# Side-chain replacements in a nanobody modelled against UPF0223 protein B1NLA3E_05775

The target is UPF0223 protein B1NLA3E_05775 from Bacillales.

Target sequence: MEYQYPIEIDWSTNEIVDVIKFFECVEKGYEKGIDREELMKAYRRFKEIVPGKAQEKKICAEFEETSGFSPYLTVKAGKESNGLKIIKMKKR

Starting nanobody, numbered sequentially along the chain: QVQLQESGGGLVQPGGSLRLSCSASGSGFIFLAMGWYRQALGKQRELVANIRLTGDTNYIDSVKGRFTISRDNAKNMVYLQMNSLKPEDTAVYFCNAKALSLPGRGRVYDYWGQGTQVTVSS

Computed backbone of the complex, before any changes:
């Protein structure tokens, strides 16, 4: 099933690439699992691009609506996963 | 428009090696996942390998350990190193790219090359 990445019109090409990399990390979390440090690095860069909490929630909700993957829960698992190297998410 | 140009196909003996290359071009596009599909005579096109923007790779089981996909994001090139080739690898190999059109609508489209023939025969 195809879905779209939520892209803001005022982002540079490099910012778009980095946001997509964060969403790819979220996708990998629901597939084979994602390295915790890779996920958290991508998230920190995403927050530099989208520092406002309201905009972050909007963009992540748009991604979840079309993909079924939760960036919020994935990042939460990464933050709370003390000692685990791989974050593996379950859909539903 | 997006253009994909394959090269590197040919005739090789069993056990031989080939390196396929694909150049992706298109002003106003970001190339996301890129990869290789193959279609043997009388069969459906099947994925061989792909590589995501993050560098994450995926291979079908029959080529694991023999084929290696890599990419050069700066040049929008994707490569398939094929070692230990077998007659069963004989097929037309197609480059595929998922491309995002800018300025963003967030829409991703599949693009395909014209294919390059790989023949593994004694």
């Amino acid at each position: 099933m195809e879905y779209q990445y939520p892209i803001e019109i005022d982002w540079s090409t490099n910012e778009i690439v980095d946001v997509i990399k964060f969403f790819e990390c979220v996708e990998k979390g629901y597939e084979k699992g994602i390295d915790r440090e890779e996920l958290m690095k991508a998230y920190r860069r995403f927050k530099e691009i989208v520092p406002g909490k309201a905009q972050e929630k909007k963009i992540c909700a748009e991604f979840e609506e079309t993909s079924g993957f939760s960036p919020y829960l994935t990042v939460k698992a990464g933050k709370e996963s003390n000692g685990l190297k791989i974050i593996k998410m379950k859909k539903r | 428009q997006v253009q994909l140009q394959e090269s590197g196909g040919g005739l090789v003996q069993p056990g031989g090696s080939l390196r396929l290359s694909c150049s992706a071009s298109g002003s106003g596009f970001i190339f996301l996942a890129m990869g290789w599909y193959r279609q043997a005579l009388g069969k459906q096109r099947e994925l061989v390998a792909n590589i995501r923007l993050t560098g994450d790779t995926n291979y079908i089981d029959s080529v694991k350990g023999r084929f290696t996909i890599s990419r050069d994001n700066a040049k929008n090139m994707v490569y398939l190193q094929m070692n230990s080739l077998k007659p069963e690898d004989t097929a037309v190999y197609f480059c595929n790219a998922k491309a995002l059109s800018l300025p963003g609508r967030g829409r991703v489209y599949d693009y395909w090359g014209q294919g390059t023939q790989v023949t593994v025969s004694s």

Every structure and binding outcome here is computed, and none has been measured.

## R107T

The predicted binding outlook for R107T is likely neutral. In CDR3, the arginine only grazes target Q4, whereas threonine hydrogen-bonds to it. Binder L53 meanwhile loses its packing on target V17, so gain and loss may cancel. The starting design remains the parent, the best design so far and the basis for the next candidate.

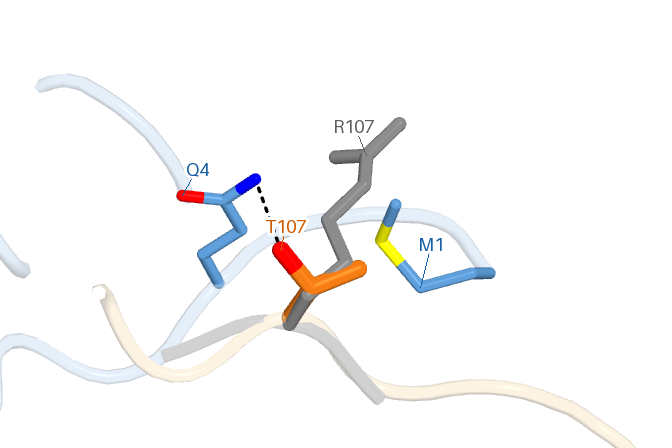
R107T beside target M1 and Q4, with the old side chain in gray, the new one in orange and target residues in blue. The close-ups each come from a single predicted structure, whose polar contacts are dashed; the description keeps to bonds found in a majority of the models.

## R52K

In silico, R52K should leave affinity about the same. The CDR2 arginine packs on target E24 and forms a salt bridge with E31. Lysine keeps both contacts and adds a bridge to E27, suggesting that either long, positive side chain suits this acidic patch. The parent keeps R52.

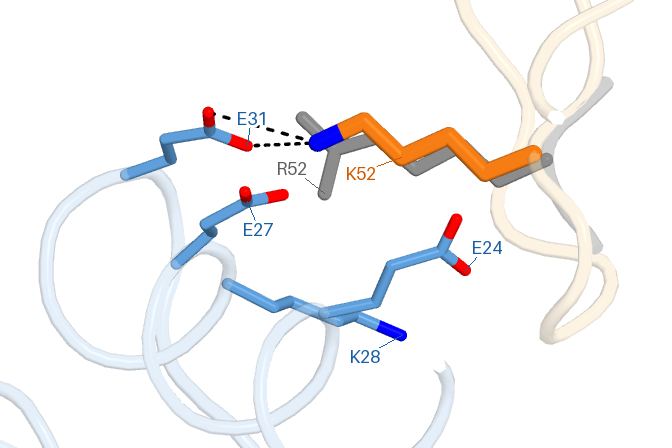
R52K with target E24, E27, K28 and E31.

## R52D

If R52D is made, binding is likely to be poorer. The candidate has no reliable pose from which to read contacts. Aspartate presumably gives up the arginine's salt bridge and brings a negative charge toward the target's glutamates. The parent is unchanged.

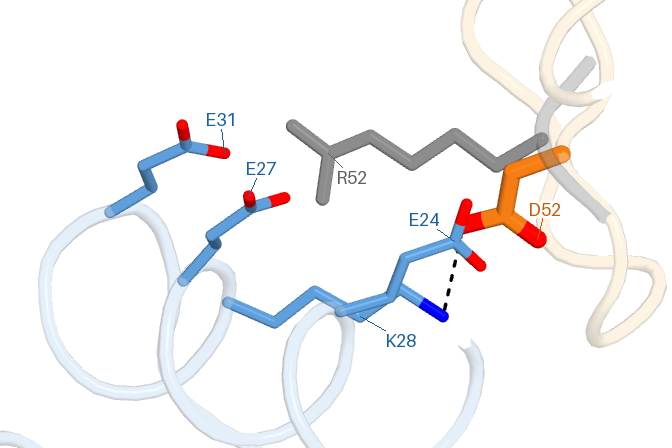
R52D with target E24, E27, K28 and E31.

## A33D

The A33D candidate's predicted grip on the target is tighter than before. The CDR1 alanine makes no steady target contact, while aspartate sits near the like-charged target E24, and binder R52 loses its bridge to E31. Both changes look unfavorable, so the contacts do not explain the gain. This candidate becomes the parent.

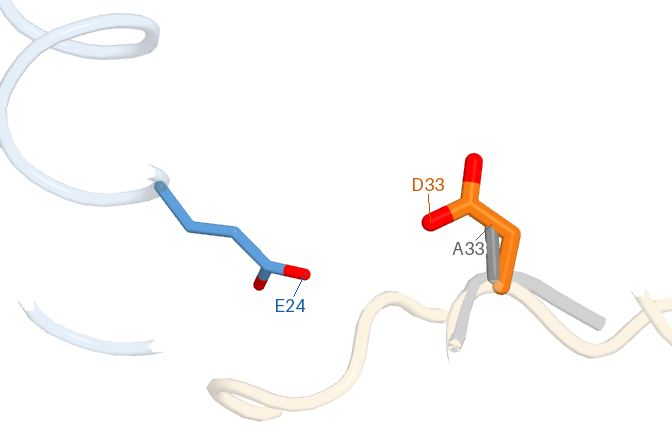
A33D beside target E24.

## D33H

For D33H, the computed binding outlook is strongly negative. Histidine removes the like-charge pairing with target E24 and only brushes M1 and E24, while binder R52 regains its bridge to E31. These apparent repairs do not account for the loss, though the larger ring may fit poorly. D33 stays.

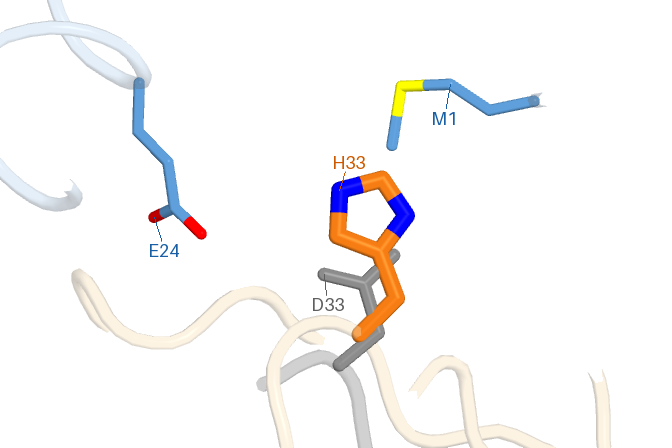
D33H with target M1 and E24.

## I30Y

In silico, I30Y should lower affinity sharply. The CDR1 isoleucine packs against T13, I16 and V17 on a target helix, and with tyrosine no dependable pose emerges. This largely nonpolar surface probably accommodates a compact aliphatic group better than a large aromatic ring. The parent retains I30.

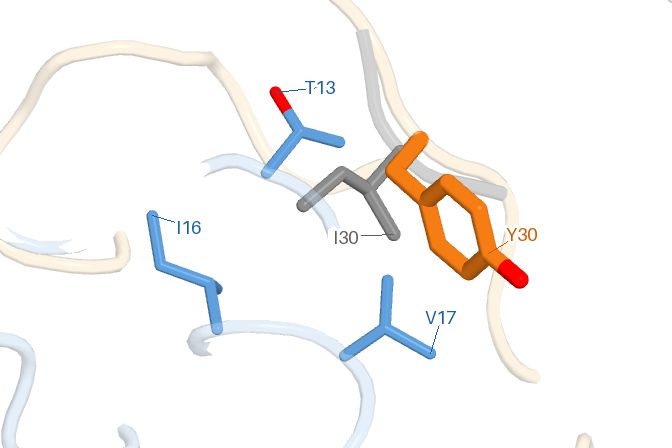
I30Y with target T13, I16 and V17.

## T57M

With T57M, binding is expected to be comparable. Both residues at this CDR2 position hydrogen-bond to target K32 through the backbone, an interaction that requires no particular side chain. The replacement is not carried forward.

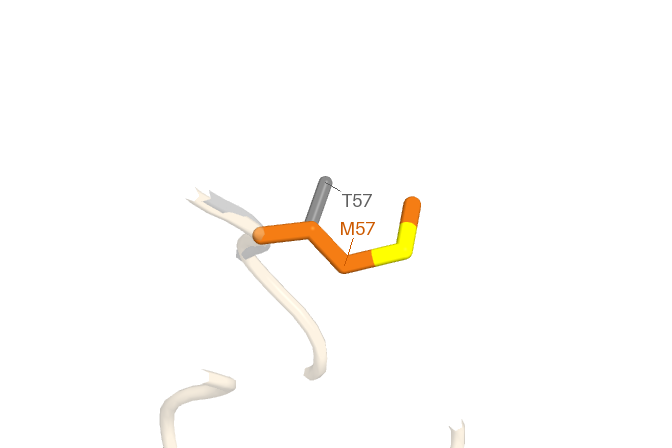
T57M, with no target residue close enough to be drawn.

## L100G

The modelled grip of L100G is much looser than before. The CDR3 leucine packs on target I7, whereas glycine merely skims Q4, and the pose shifts. Binder I30 loses target T13 and V17, and binder L32 loses I20. New contacts, from binder T54 to target I20 and from the S101 backbone to target Q4, evidently do not compensate, and binder D56 now lies near the like-charged target E24. Leucine seems to help seat the whole nanobody, and it is kept.

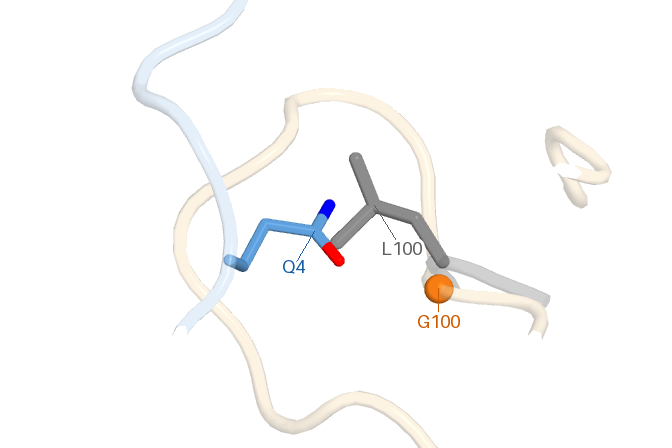
L100G near target Q4, with the old binder laid onto the new pose.

## T54Q

The binding outlook computed for T54Q is negative. In CDR2, threonine packs on target K21 and E24 and hydrogen-bonds to E24 through both backbone and side chain. Glutamine keeps the backbone bond and the packing on E24 but loses the rest, although binder L102 gains packing on target I16. The shorter side chain appears to fit better against this helix, and T54 stays.

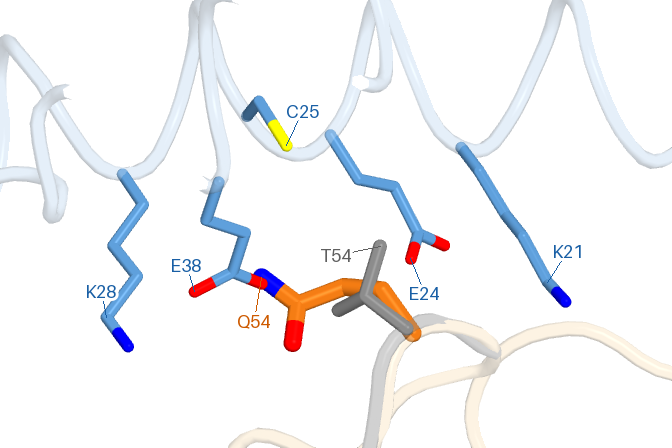
T54Q with target K21, E24, C25, K28 and E38.

## L32P

In silico, L32P should raise affinity substantially. Proline packs on target Y5 and I20, as the CDR1 leucine does, and the contact changes lie elsewhere. In CDR3, G106 gains a backbone-to-backbone hydrogen bond with target Y5, R107 packs on E2, and L102 packs on I16. Binder D33 is no longer close to target E24, while binder I30 loses T13 and T54 loses its side-chain bond to E24.

Proline restricts the backbone, so it may hold CDR1 in a shape that lets CDR3 settle against the target's N-terminal segment. This candidate, carrying L32P/A33D, becomes the parent.

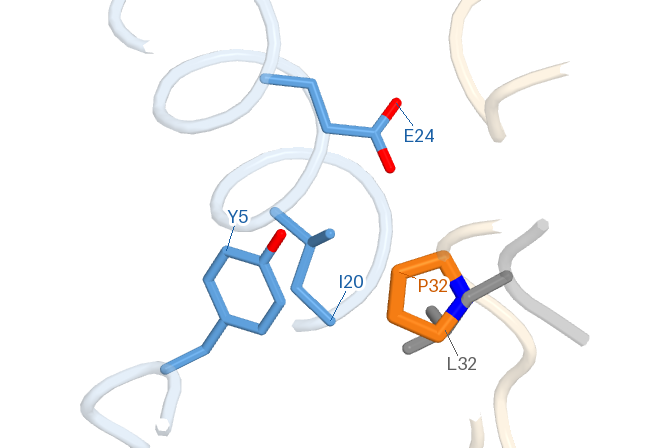
L32P with target Y5, I20 and E24.

## G106F

If G106F is made, binding is likely to be far poorer. Phenylalanine packs on target I7 but forfeits glycine's backbone bond with Y5. Binder V108 also loses its backbone bond and packing with target Y3, and R107 leaves E2, although R107 and Y109 now pack on target M1. A bulky side chain apparently disrupts the close pairing of the two backbones. G106 is retained.

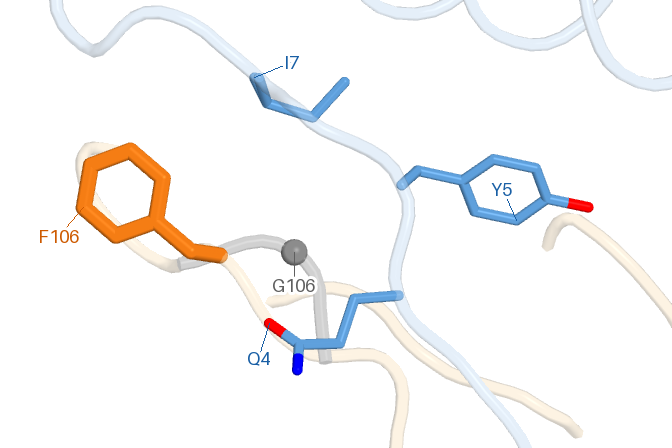
G106F with target Q4, Y5 and I7.

## R52V

The R52V candidate is predicted to hold the target much more loosely. In this parent, the arginine packs on target E24 and bridges to E27. Valine preserves the packing but cannot form the bridge, and new packing of binder L100 on target I7 does not make up for it. Together with the lysine and aspartate results, this points to a need for reach and positive charge. R52 stays.

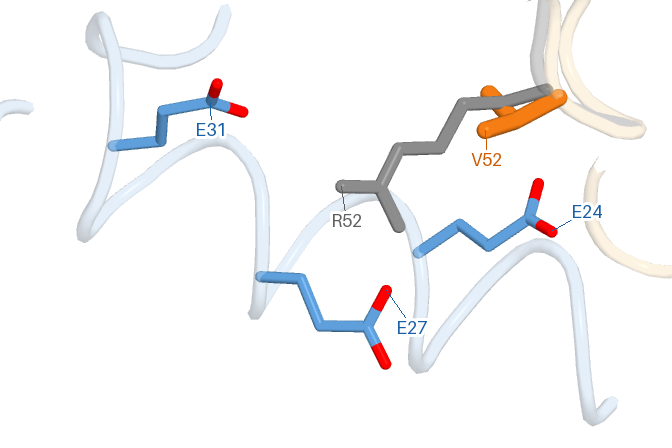
R52V with target E24, E27 and E31.

## P32S

The predicted outlook for P32S binding is strongly negative. Proline's packing on target Y5 and I20 gives way to a faint touch on E24. Several features of the earlier parent return: binder I30 packs on target T13, T54 regains its side-chain bond to E24, and D33 again lies near E24. Serine offers neither the nonpolar surface of leucine nor the rigidity of proline, which may explain the loss. The parent keeps P32.

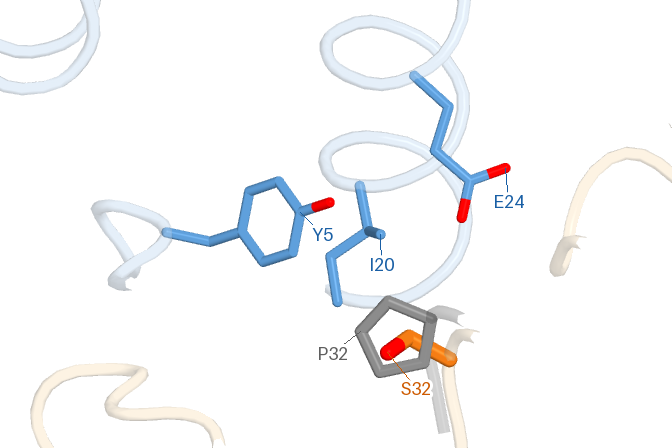
P32S with target Y5, I20 and E24.

## L100P

In silico, L100P should lower affinity greatly. The leucine only lightly touches target Y5, I7 and I20 in this parent, yet the proline candidate has no trustworthy pose. Since glycine also fares badly, leucine may support the shape of CDR3 as well as provide contact. L100 is kept.

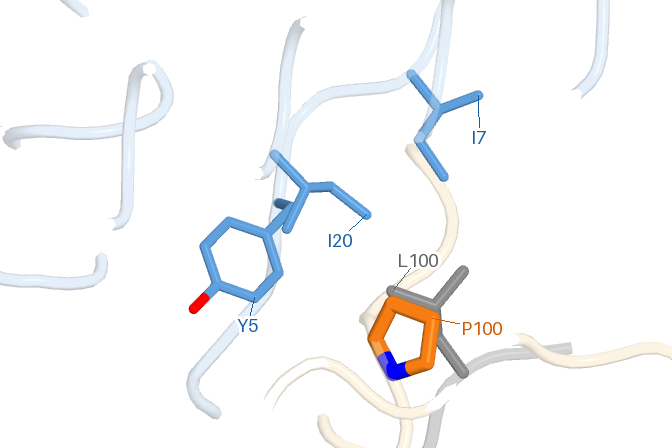
L100P with target Y5, I7 and I20, the variant laid onto the earlier design's pose.

## T57N

With T57N, binding is expected to be poorer. The backbone bond to target K32 persists, while binder R107, in another loop, loses its packing on target E2. Methionine was tolerated in an earlier parent, and the local contacts do not explain why asparagine differs. T57 stays.

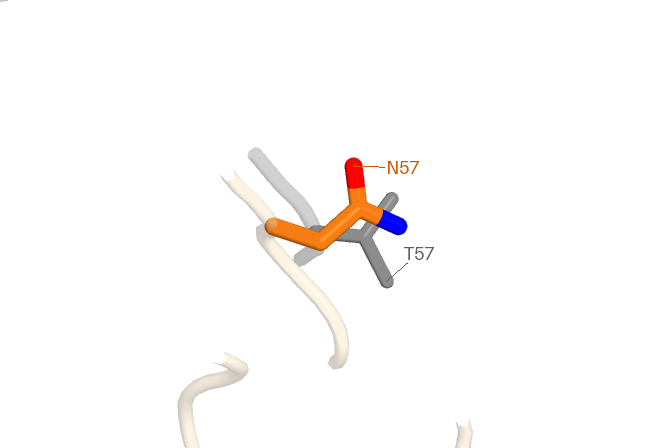
T57N, with no target residue near enough to be shown.

## G106L

The computed grip of G106L is far looser than the parent's. Glycine pairs with the backbone of target Y5, whereas leucine yields no convincing pose. As with phenylalanine, the likely cause is too little room for a large side chain, or a loop conformation that favors glycine. The parent stands.

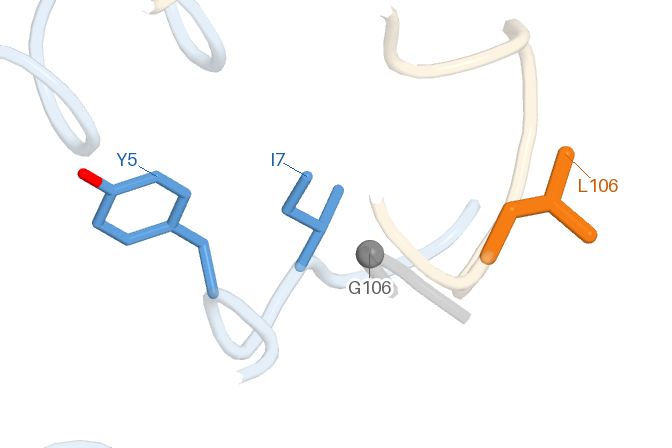
G106L with target Y5 and I7.

## The L32P/A33D design

The best design overall carries L32P/A33D. It is predicted to bind far better than the starting nanobody, and its interface is modelled with confidence.

Final sequence: QVQLQESGGGLVQPGGSLRLSCSASGSGFIFPDMGWYRQALGKQRELVANIRLTGDTNYIDSVKGRFTISRDNAKNMVYLQMNSLKPEDTAVYFCNAKALSLPGRGRVYDYWGQGTQVTVSS

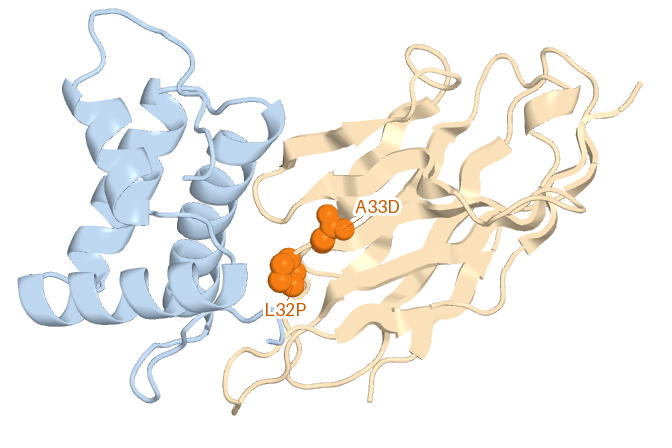
The whole final complex, with the target in pale blue, the binder in pale orange and the side chains that differ from the start as orange spheres.

## What the target wants from a binder

On the nonpolar surface formed by target Y5, I16, V17 and I20, the predictions favor aliphatic binder side chains: I30, P32, L53 and L102. Proline is the best residue tried at 32, and leucine is preferred at 100 despite its light contact. Aspartate is favored at 33, for reasons the contacts leave open.

Along the charged part of the target helix, the models favor a long, positive side chain at binder position 52, facing target E24 and E27, and the small threonine at 54. The backbones of binder L53 and T54 bond to target E24. Binder D56 forms salt bridges with target K28 and K32, and T57 and N58 hydrogen-bond to K32, although D56 and N58, like L53 and L102, are untested by replacement.

At the target's N-terminus, the predictions favor backbone pairing of binder G106 with Y5 and V108 with Y3, alongside a salt bridge from binder R107 to E2. They argue against bulk at binder position 106, aromatic rings at 30 and 33, serine at 32, acidic or short nonpolar residues at 52, glutamine at 54, asparagine at 57, and glycine or proline at 100.